# Fitting a minibinder to an anti-sigma factor antagonist

The surface this binder covered was mostly hydrophobic: a phenylalanine, several leucines and a valine from the target's helices, with an asparagine and a serine offering polar contacts. The target was an anti-sigma factor antagonist from Pseudonocardia, or possibly one domain of it.

Target sequence: MTISSSGSPSGSICVSAVHRPSPGVVVLDLTGELDIATTPSVAACIDEVAADGIEHLVLDVRDVSFMASSGVGLLFGLLNRDGIAAVHLVGVHRNDQVRRVLDVSGLRLLFPDHGSVEDALA

Starting binder, 74 residues: SMFDGFSEEELEAVALVAVNAMLAMGGKPEEFAILKNGSLSEKMDLIEKIAREDPAFRKIIEKVMAALKEQRAQ

Predicted structure:
Amino acid sequence: MTISSSGSPSGSICVSAVHRPSPGVVVLDLTGELDIATTPSVAACIDEVAADGIEHLVLDVRDVSFMASSGVGLLFGLLNRDGIAAVHLVGVHRNDQVRRVLDVSGLRLLFPDHGSVEDALA
Amino acid sequence: SMFDGFSEEELEAVALVAVNAMLAMGGKPEEFAILKNGSLSEKMDLIEKIAREDPAFRKIIEKVMAALKEQRAQ
Repeated sequence: MTISSSGSPSGSICVSAVHRPSPGVVVLDLTGELDIATTPSVAACIDEVAADGIEHLVLDVRDVSFMASSGVGLLFGLLNRDGIAAVHLVGVHRNDQVRRVLDVSGLRLLFPDHGSVEDALA
Repeated sequence: SMFDGFSEEELEAVALVAVNAMLAMGGKPEEFAILKNGSLSEKMDLIEKIAREDPAFRKIIEKVMAALKEQRAQ
């Protein structure tokens, strides 16, 4: 099912897809704005996919058009979250706005950029 | 101090993460002012104090310190 949030004034939908490429690995494709309107739904999705514990959570930010301060807050929260052994970002190198936000917040040190899901899991 | 052996550049990175972690997790306005505008020495003293009192904050600071040490090995 395709989730669409293109330009609707009623809100933004940030998680566009959930993939489970192998046991213990969940990939969330993120699109649109990661901000105060959308981060609660992303957090809820993470809680759902990690309910029984997972080894790797991958956030694909290639198609995120804008990351606001609430998105930074979401990532800081993941650093303290039980039930997820490792959190990875992919697509940061293809997303200048997100890269800059990670740099100015210091999160780049804590969430190294990976070229692909396979690289993040290696 | 928990920061013994870290360079000034590394301590600036810790301070950057600390202020943004405080913004994300909530904090006292007076502590935010110090983390944003204080001297490096003032910032580090405050970070160590907060890390003693707040395990979630301490975990983030320890992760930054570990990442910086690993960066040296590369």

The binder's helix 1 lay against target residues F76 and V104 to G106, while its helix 4 reached F76, L79, N80, L109 and L110. All structures and binding outcomes here were computed, not measured. Each variant was built from and compared with the reference, the best design up to that point.

## A to L at position 56

The binder's A56, in helix 4, hydrogen-bonded through its backbone to the target's N80. With leucine there, the variant ranked lower. L56 packed against N80 without that bond, and although the binder's K59 gained a bond to N80, the larger side chain probably disturbed the fit.

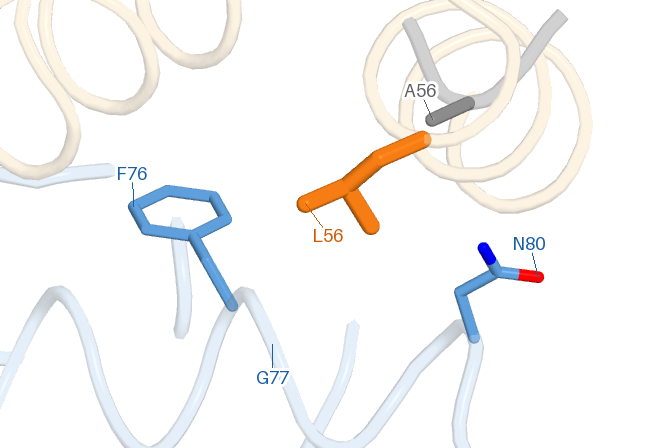
A to L at position 56 near target F76, G77 and N80, with the old side chain gray, the new one orange and target residues blue. Here and below, any dashes link polar atoms that lie close in one sampled model; the text counts only contacts that most of the models share.

## K to R at position 59, K to F at position 63

These helix 4 lysines rested against the target's N80 and L79, respectively. Replacing both was predicted to weaken binding greatly. R59 hydrogen-bonded to the L79 backbone and F63 still touched L79, but the binder's A56 lost its bond to N80. Either mutation could have been responsible.

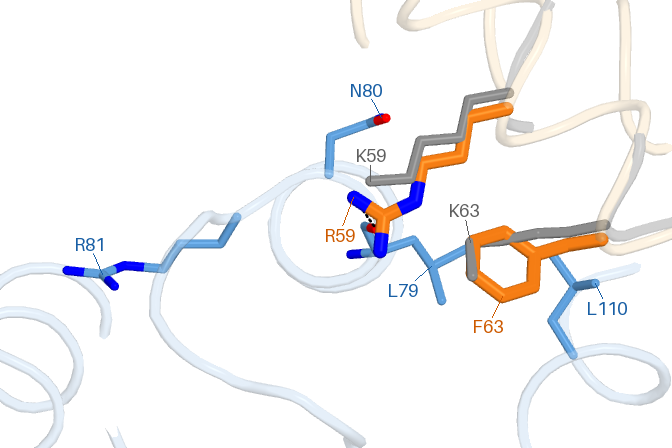
K to R at position 59 and K to F at position 63, with target L79, N80, R81 and L110.

## L to Y at position 16, A to H at position 56

The binder's L16, in helix 1, covered target V104, S105 and G106, while A56 bonded to N80. This pair came out far behind in the prediction. Y16 hydrogen-bonded to the V104 backbone but left S105, and H56 bonded to N80 and touched G77. The new bonds may not have paid for accommodating the rings.

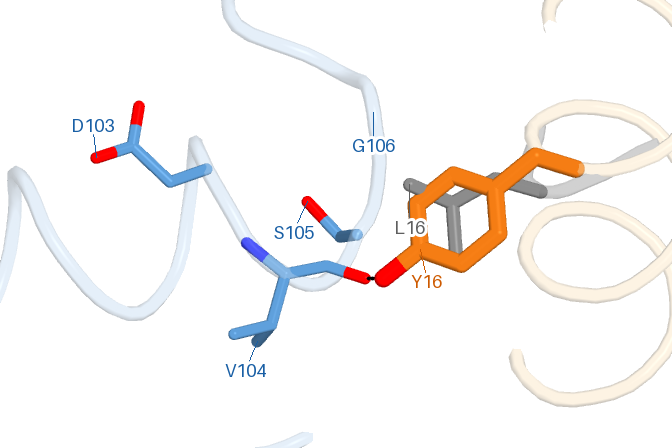
L to Y at position 16, beside target D103 to G106.

## N to L at position 20, L to W at position 68

The binder's N20, in helix 1, touched target F76 and S105, and its L68, in helix 4, met L109. The variant ranked much lower. It could not be placed reliably on the target, so neither lost polarity nor added bulk could be singled out.

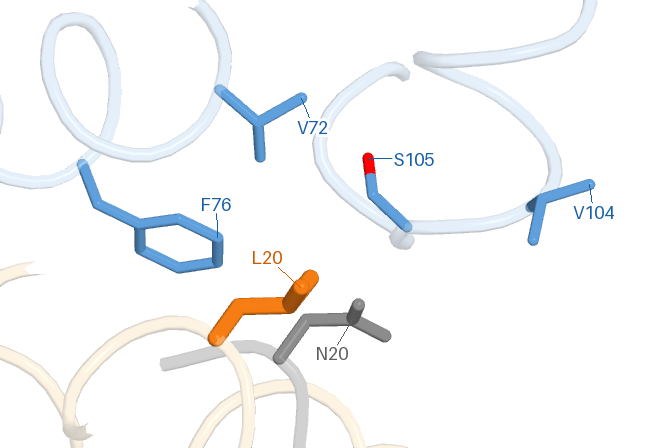
N to L at position 20, with target V72, F76, V104 and S105.

## A to L at position 21

The binder's A21, in helix 1, sat against the target's F76. Leucine was predicted to strengthen binding, and this variant became the reference. L21 kept that contact, while the binder's I60 gained one with N80 and its A24 eased away from F76. The longer hydrophobic side chain probably covered the ring better.

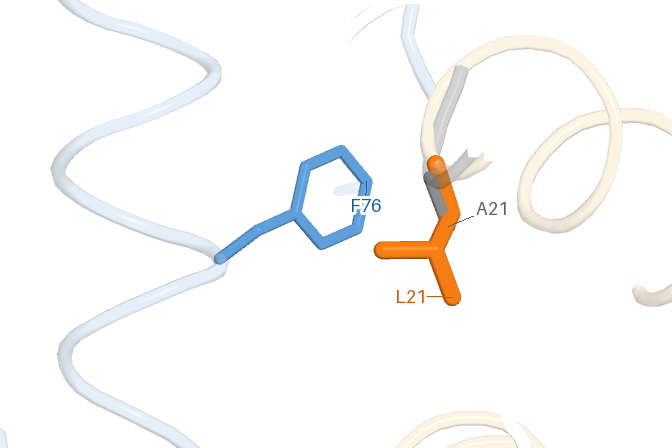
A to L at position 21, next to target F76.

## A to S at position 24

The binder's A24, also in helix 1, now only grazed target G73 and F76. Serine left the ranking about level, and the reference stayed. Its contacts were equally faint, suggesting that a small hydroxyl mattered little at this edge.

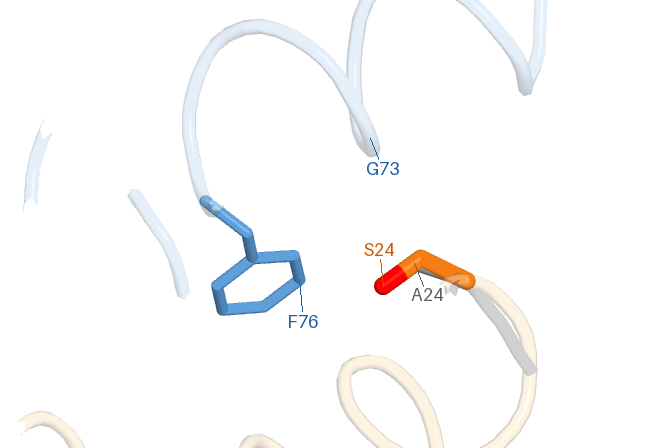
A to S at position 24, near target G73 and F76.

## A to G at position 13, A to L at position 67

Both alanines, in helices 1 and 4 respectively, brushed the target's L109. Together the mutations came out far behind in the prediction. G13 remained marginal and L67 reached L110, but the binder's L68 lost L109. Glycine may have loosened its helix, or leucine may have crowded its neighbor.

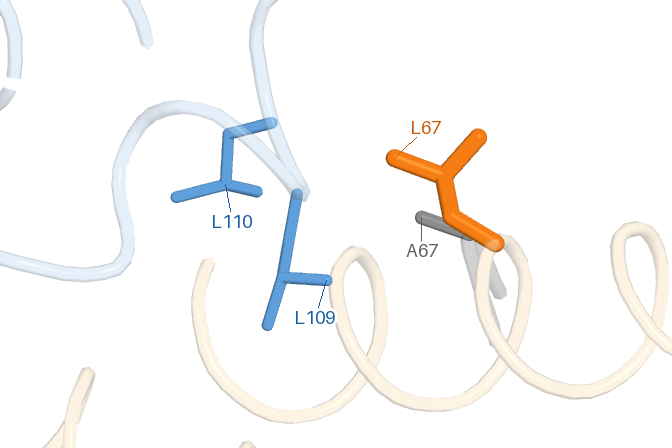
A to L at position 67, with target L109 and L110.

## K to Y at position 63

The binder's K63 lay against the target's L79. Tyrosine alone was predicted to weaken binding sharply. It also packed against L79, so the contacts did not explain the drop. Lysine's flexibility or positive charge may have mattered.

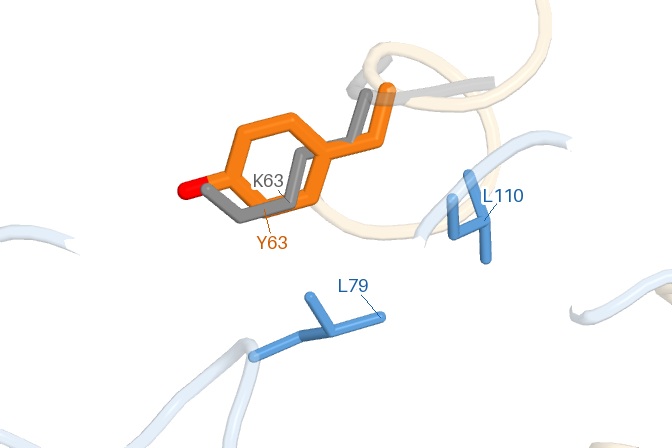
K to Y at position 63, beside target L79 and L110.

## K to E at position 63, Q to M at position 71

The binder's K63 touched target L79, while Q71, farther along helix 4, just reached L109. This variant ranked far lower, and its placement was too uncertain to describe contacts. Charge reversal was a plausible cause, though the methionine could have contributed.

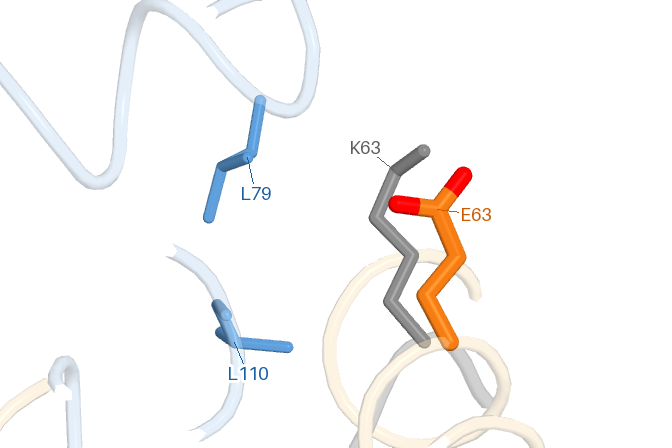
K to E at position 63, overlaid on the reference pose with target L79 and L110.

## A to V at position 67

The binder's A67 made only glancing contact with target L109. Valine came out roughly even in the prediction and was not kept. It packed more fully against L109, which suggested room for a little bulk but no clear reward.

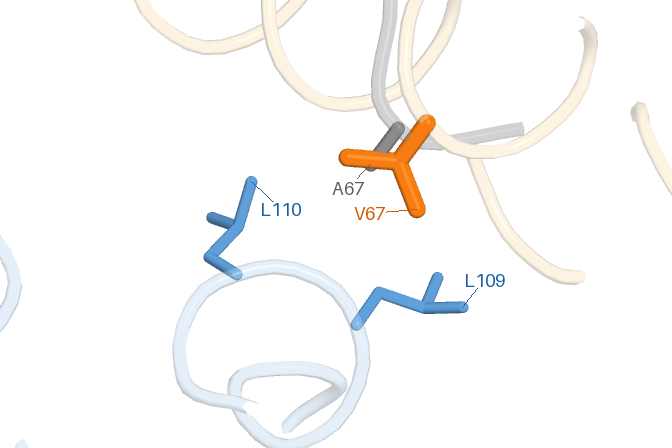
A to V at position 67, near target L109 and L110.

## L to I at position 21, K to L at position 63

The binder's L21 leaned on target F76, and K63 on L79. The double mutation ranked much lower. Both replacements kept those partners, though the binder's I60 lost N80. Isoleucine's different branching or the missing lysine could have accounted for the decline.

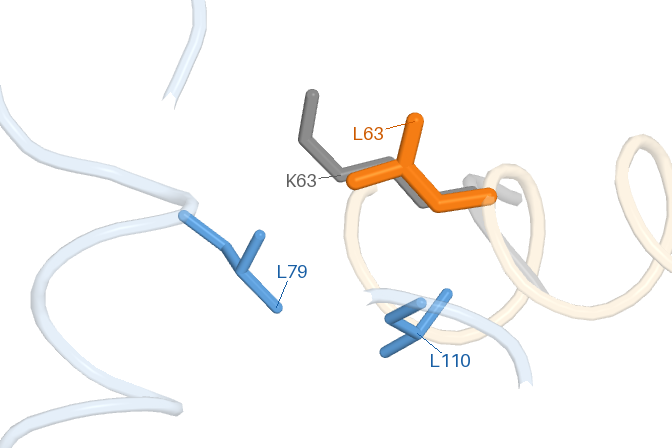
K to L at position 63, with target L79 and L110.

## K to A at position 63

This mutation trimmed away the binder side chain that lay along target L79. The variant ranked lower. A63 lost L79 and only skimmed L110, and a new bond from the binder's K59 to the L79 backbone apparently did not compensate. Lysine seemed to supply something beyond hydrophobic contact, since tyrosine had kept that contact and also fallen behind.

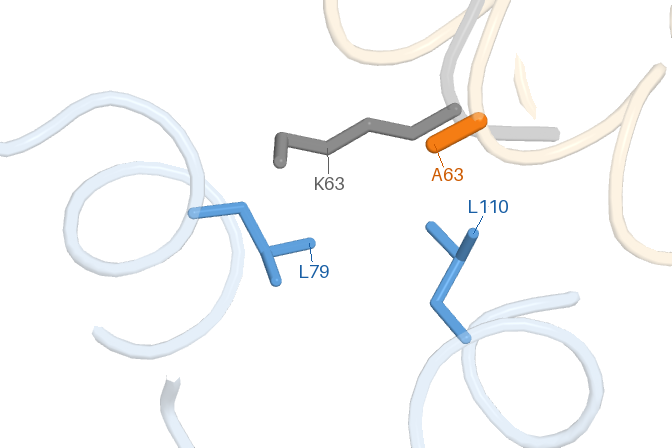
K to A at position 63, beside target L79 and L110.

## V to W at position 64

The binder's V64, in helix 4, packed against target L110. Tryptophan was predicted to weaken binding substantially. It touched L109 and L110 and hydrogen-bonded to the G106 backbone, but the binder's L16 lost V104 and G106, and K63 shifted from L79 to L110. The large ring probably pushed its neighbors out of place.

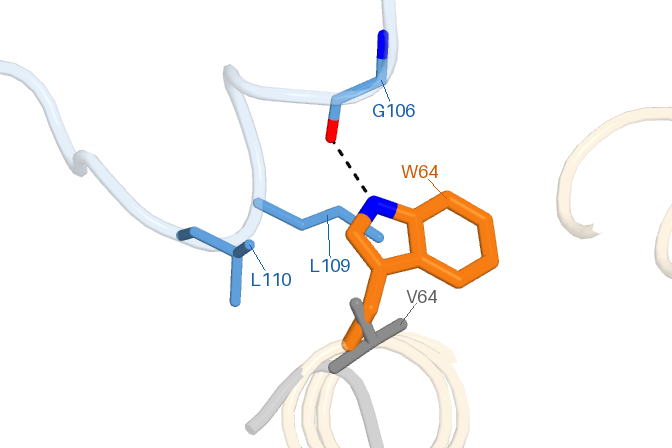
V to W at position 64, among target G106, L109 and L110.

## K to R at position 59, V to A at position 64

The binder's K59 contacted target N80, and V64 contacted L110. This combination came out ahead in the prediction and became the reference. R59 stayed on N80, while A64 only brushed L109 and L110. The binder's V17 now reached L110, and N20 gained a hydrogen bond to the S105 backbone. A smaller residue at 64 may have let helix 1 settle closer, but neither mutation was tested alone.

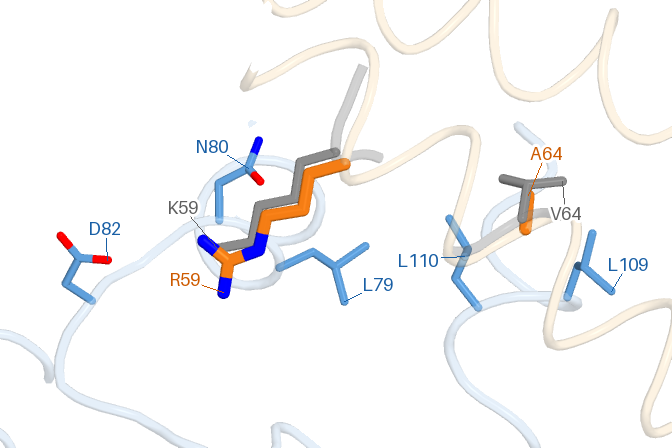
K to R at position 59 and V to A at position 64, with target L79, N80, D82, L109 and L110.

## K to M at position 63, L to K at position 68

The binder's K63 and L68 met target L79 and L109, respectively. The variant ranked far lower. Both contacts persisted, but the binder's V17 lost L110. Removing the charge at 63 or adding one beside hydrophobic L109 could each have been costly.

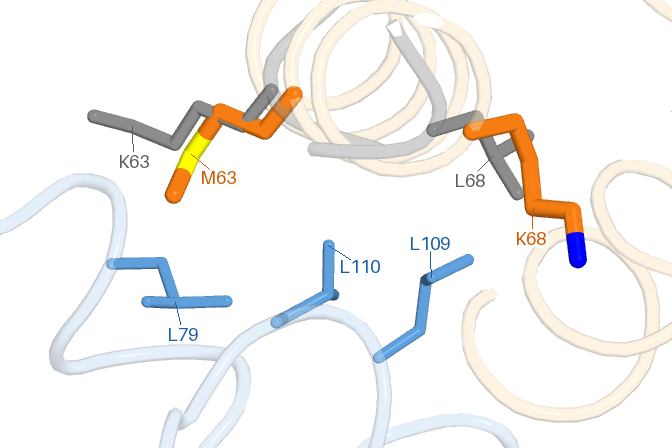
K to M at position 63 and L to K at position 68, with target L79, L109 and L110.

## L to G at position 21, R to K at position 59

The binder's L21 covered target F76, and R59 adjoined N80. Changing both was predicted to weaken binding. Each new residue made only faint contact, and the binder's V17 lost F76 while I60 lost N80, though A24 moved onto F76. Poorer coverage of the ring was a likely factor, inseparable here from the loss of arginine.

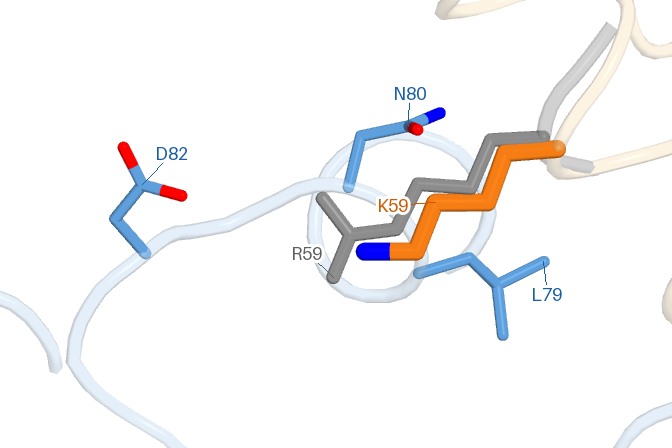
R to K at position 59, near target L79, N80 and D82.

## L to A at position 21, A to K at position 67

The binder's L21 rested on target F76, and A67 by now packed against L109. The variant came out behind in the prediction. A21 and A24 touched F76 but V17 no longer did, while K67 reached target L109 and P112. The result fitted the earlier preference for leucine at 21, although the lysine may have shared the blame.

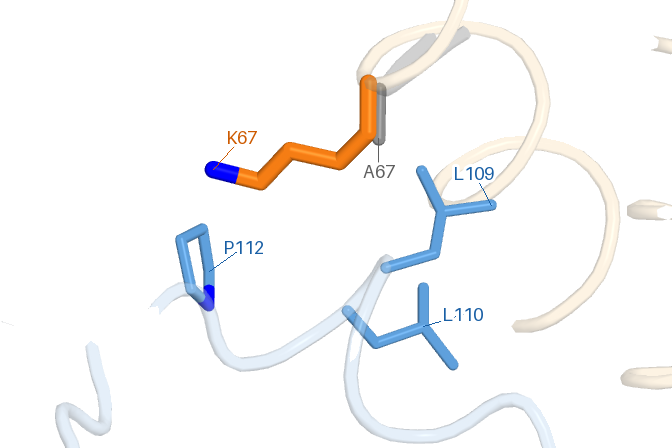
A to K at position 67, with target L109, L110 and P112.

## The final design and what this target wants

The best design carried A to L at position 21, K to R at position 59 and V to A at position 64. It ranked far higher than the start, with a confidently predicted interface.

Final sequence: SMFDGFSEEELEAVALVAVNLMLAMGGKPEEFAILKNGSLSEKMDLIEKIAREDPAFRRIIEKAMAALKEQRAQ

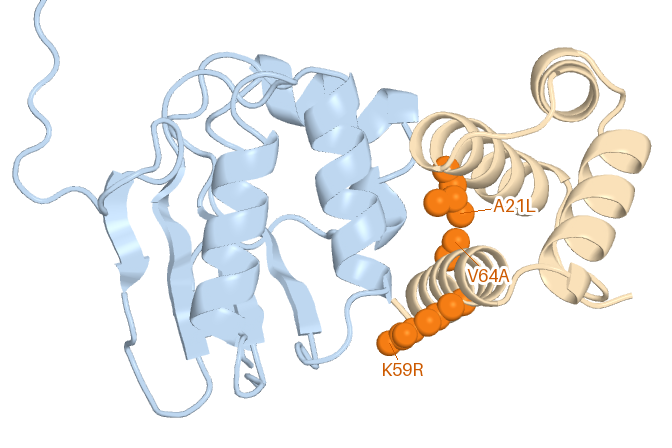
The final complex, with the target pale blue, the binder pale orange and side chains that differ from the start as orange spheres.

The predictions favored hydrophobic cover for the target's F76 from binder V17, L21 and I60, with leucine at 21 the only gain traced to a single mutation. Binder L16 covered target V104 to G106, and L68 met L109. Polar contacts came from N20, bonded to the V104 and S105 backbones, and from the A56 backbone, bonded to N80.

They also favored alanine at binder position 56, lysine at 63 against target L79, and arginine at 59 paired with alanine at 64. Serine at 24 and valine at 67 were tolerated without benefit. The mutations to avoid, by these predictions, were bulky residues at 56 or 64 and replacements for K63, since every variant lacking that lysine ranked lower.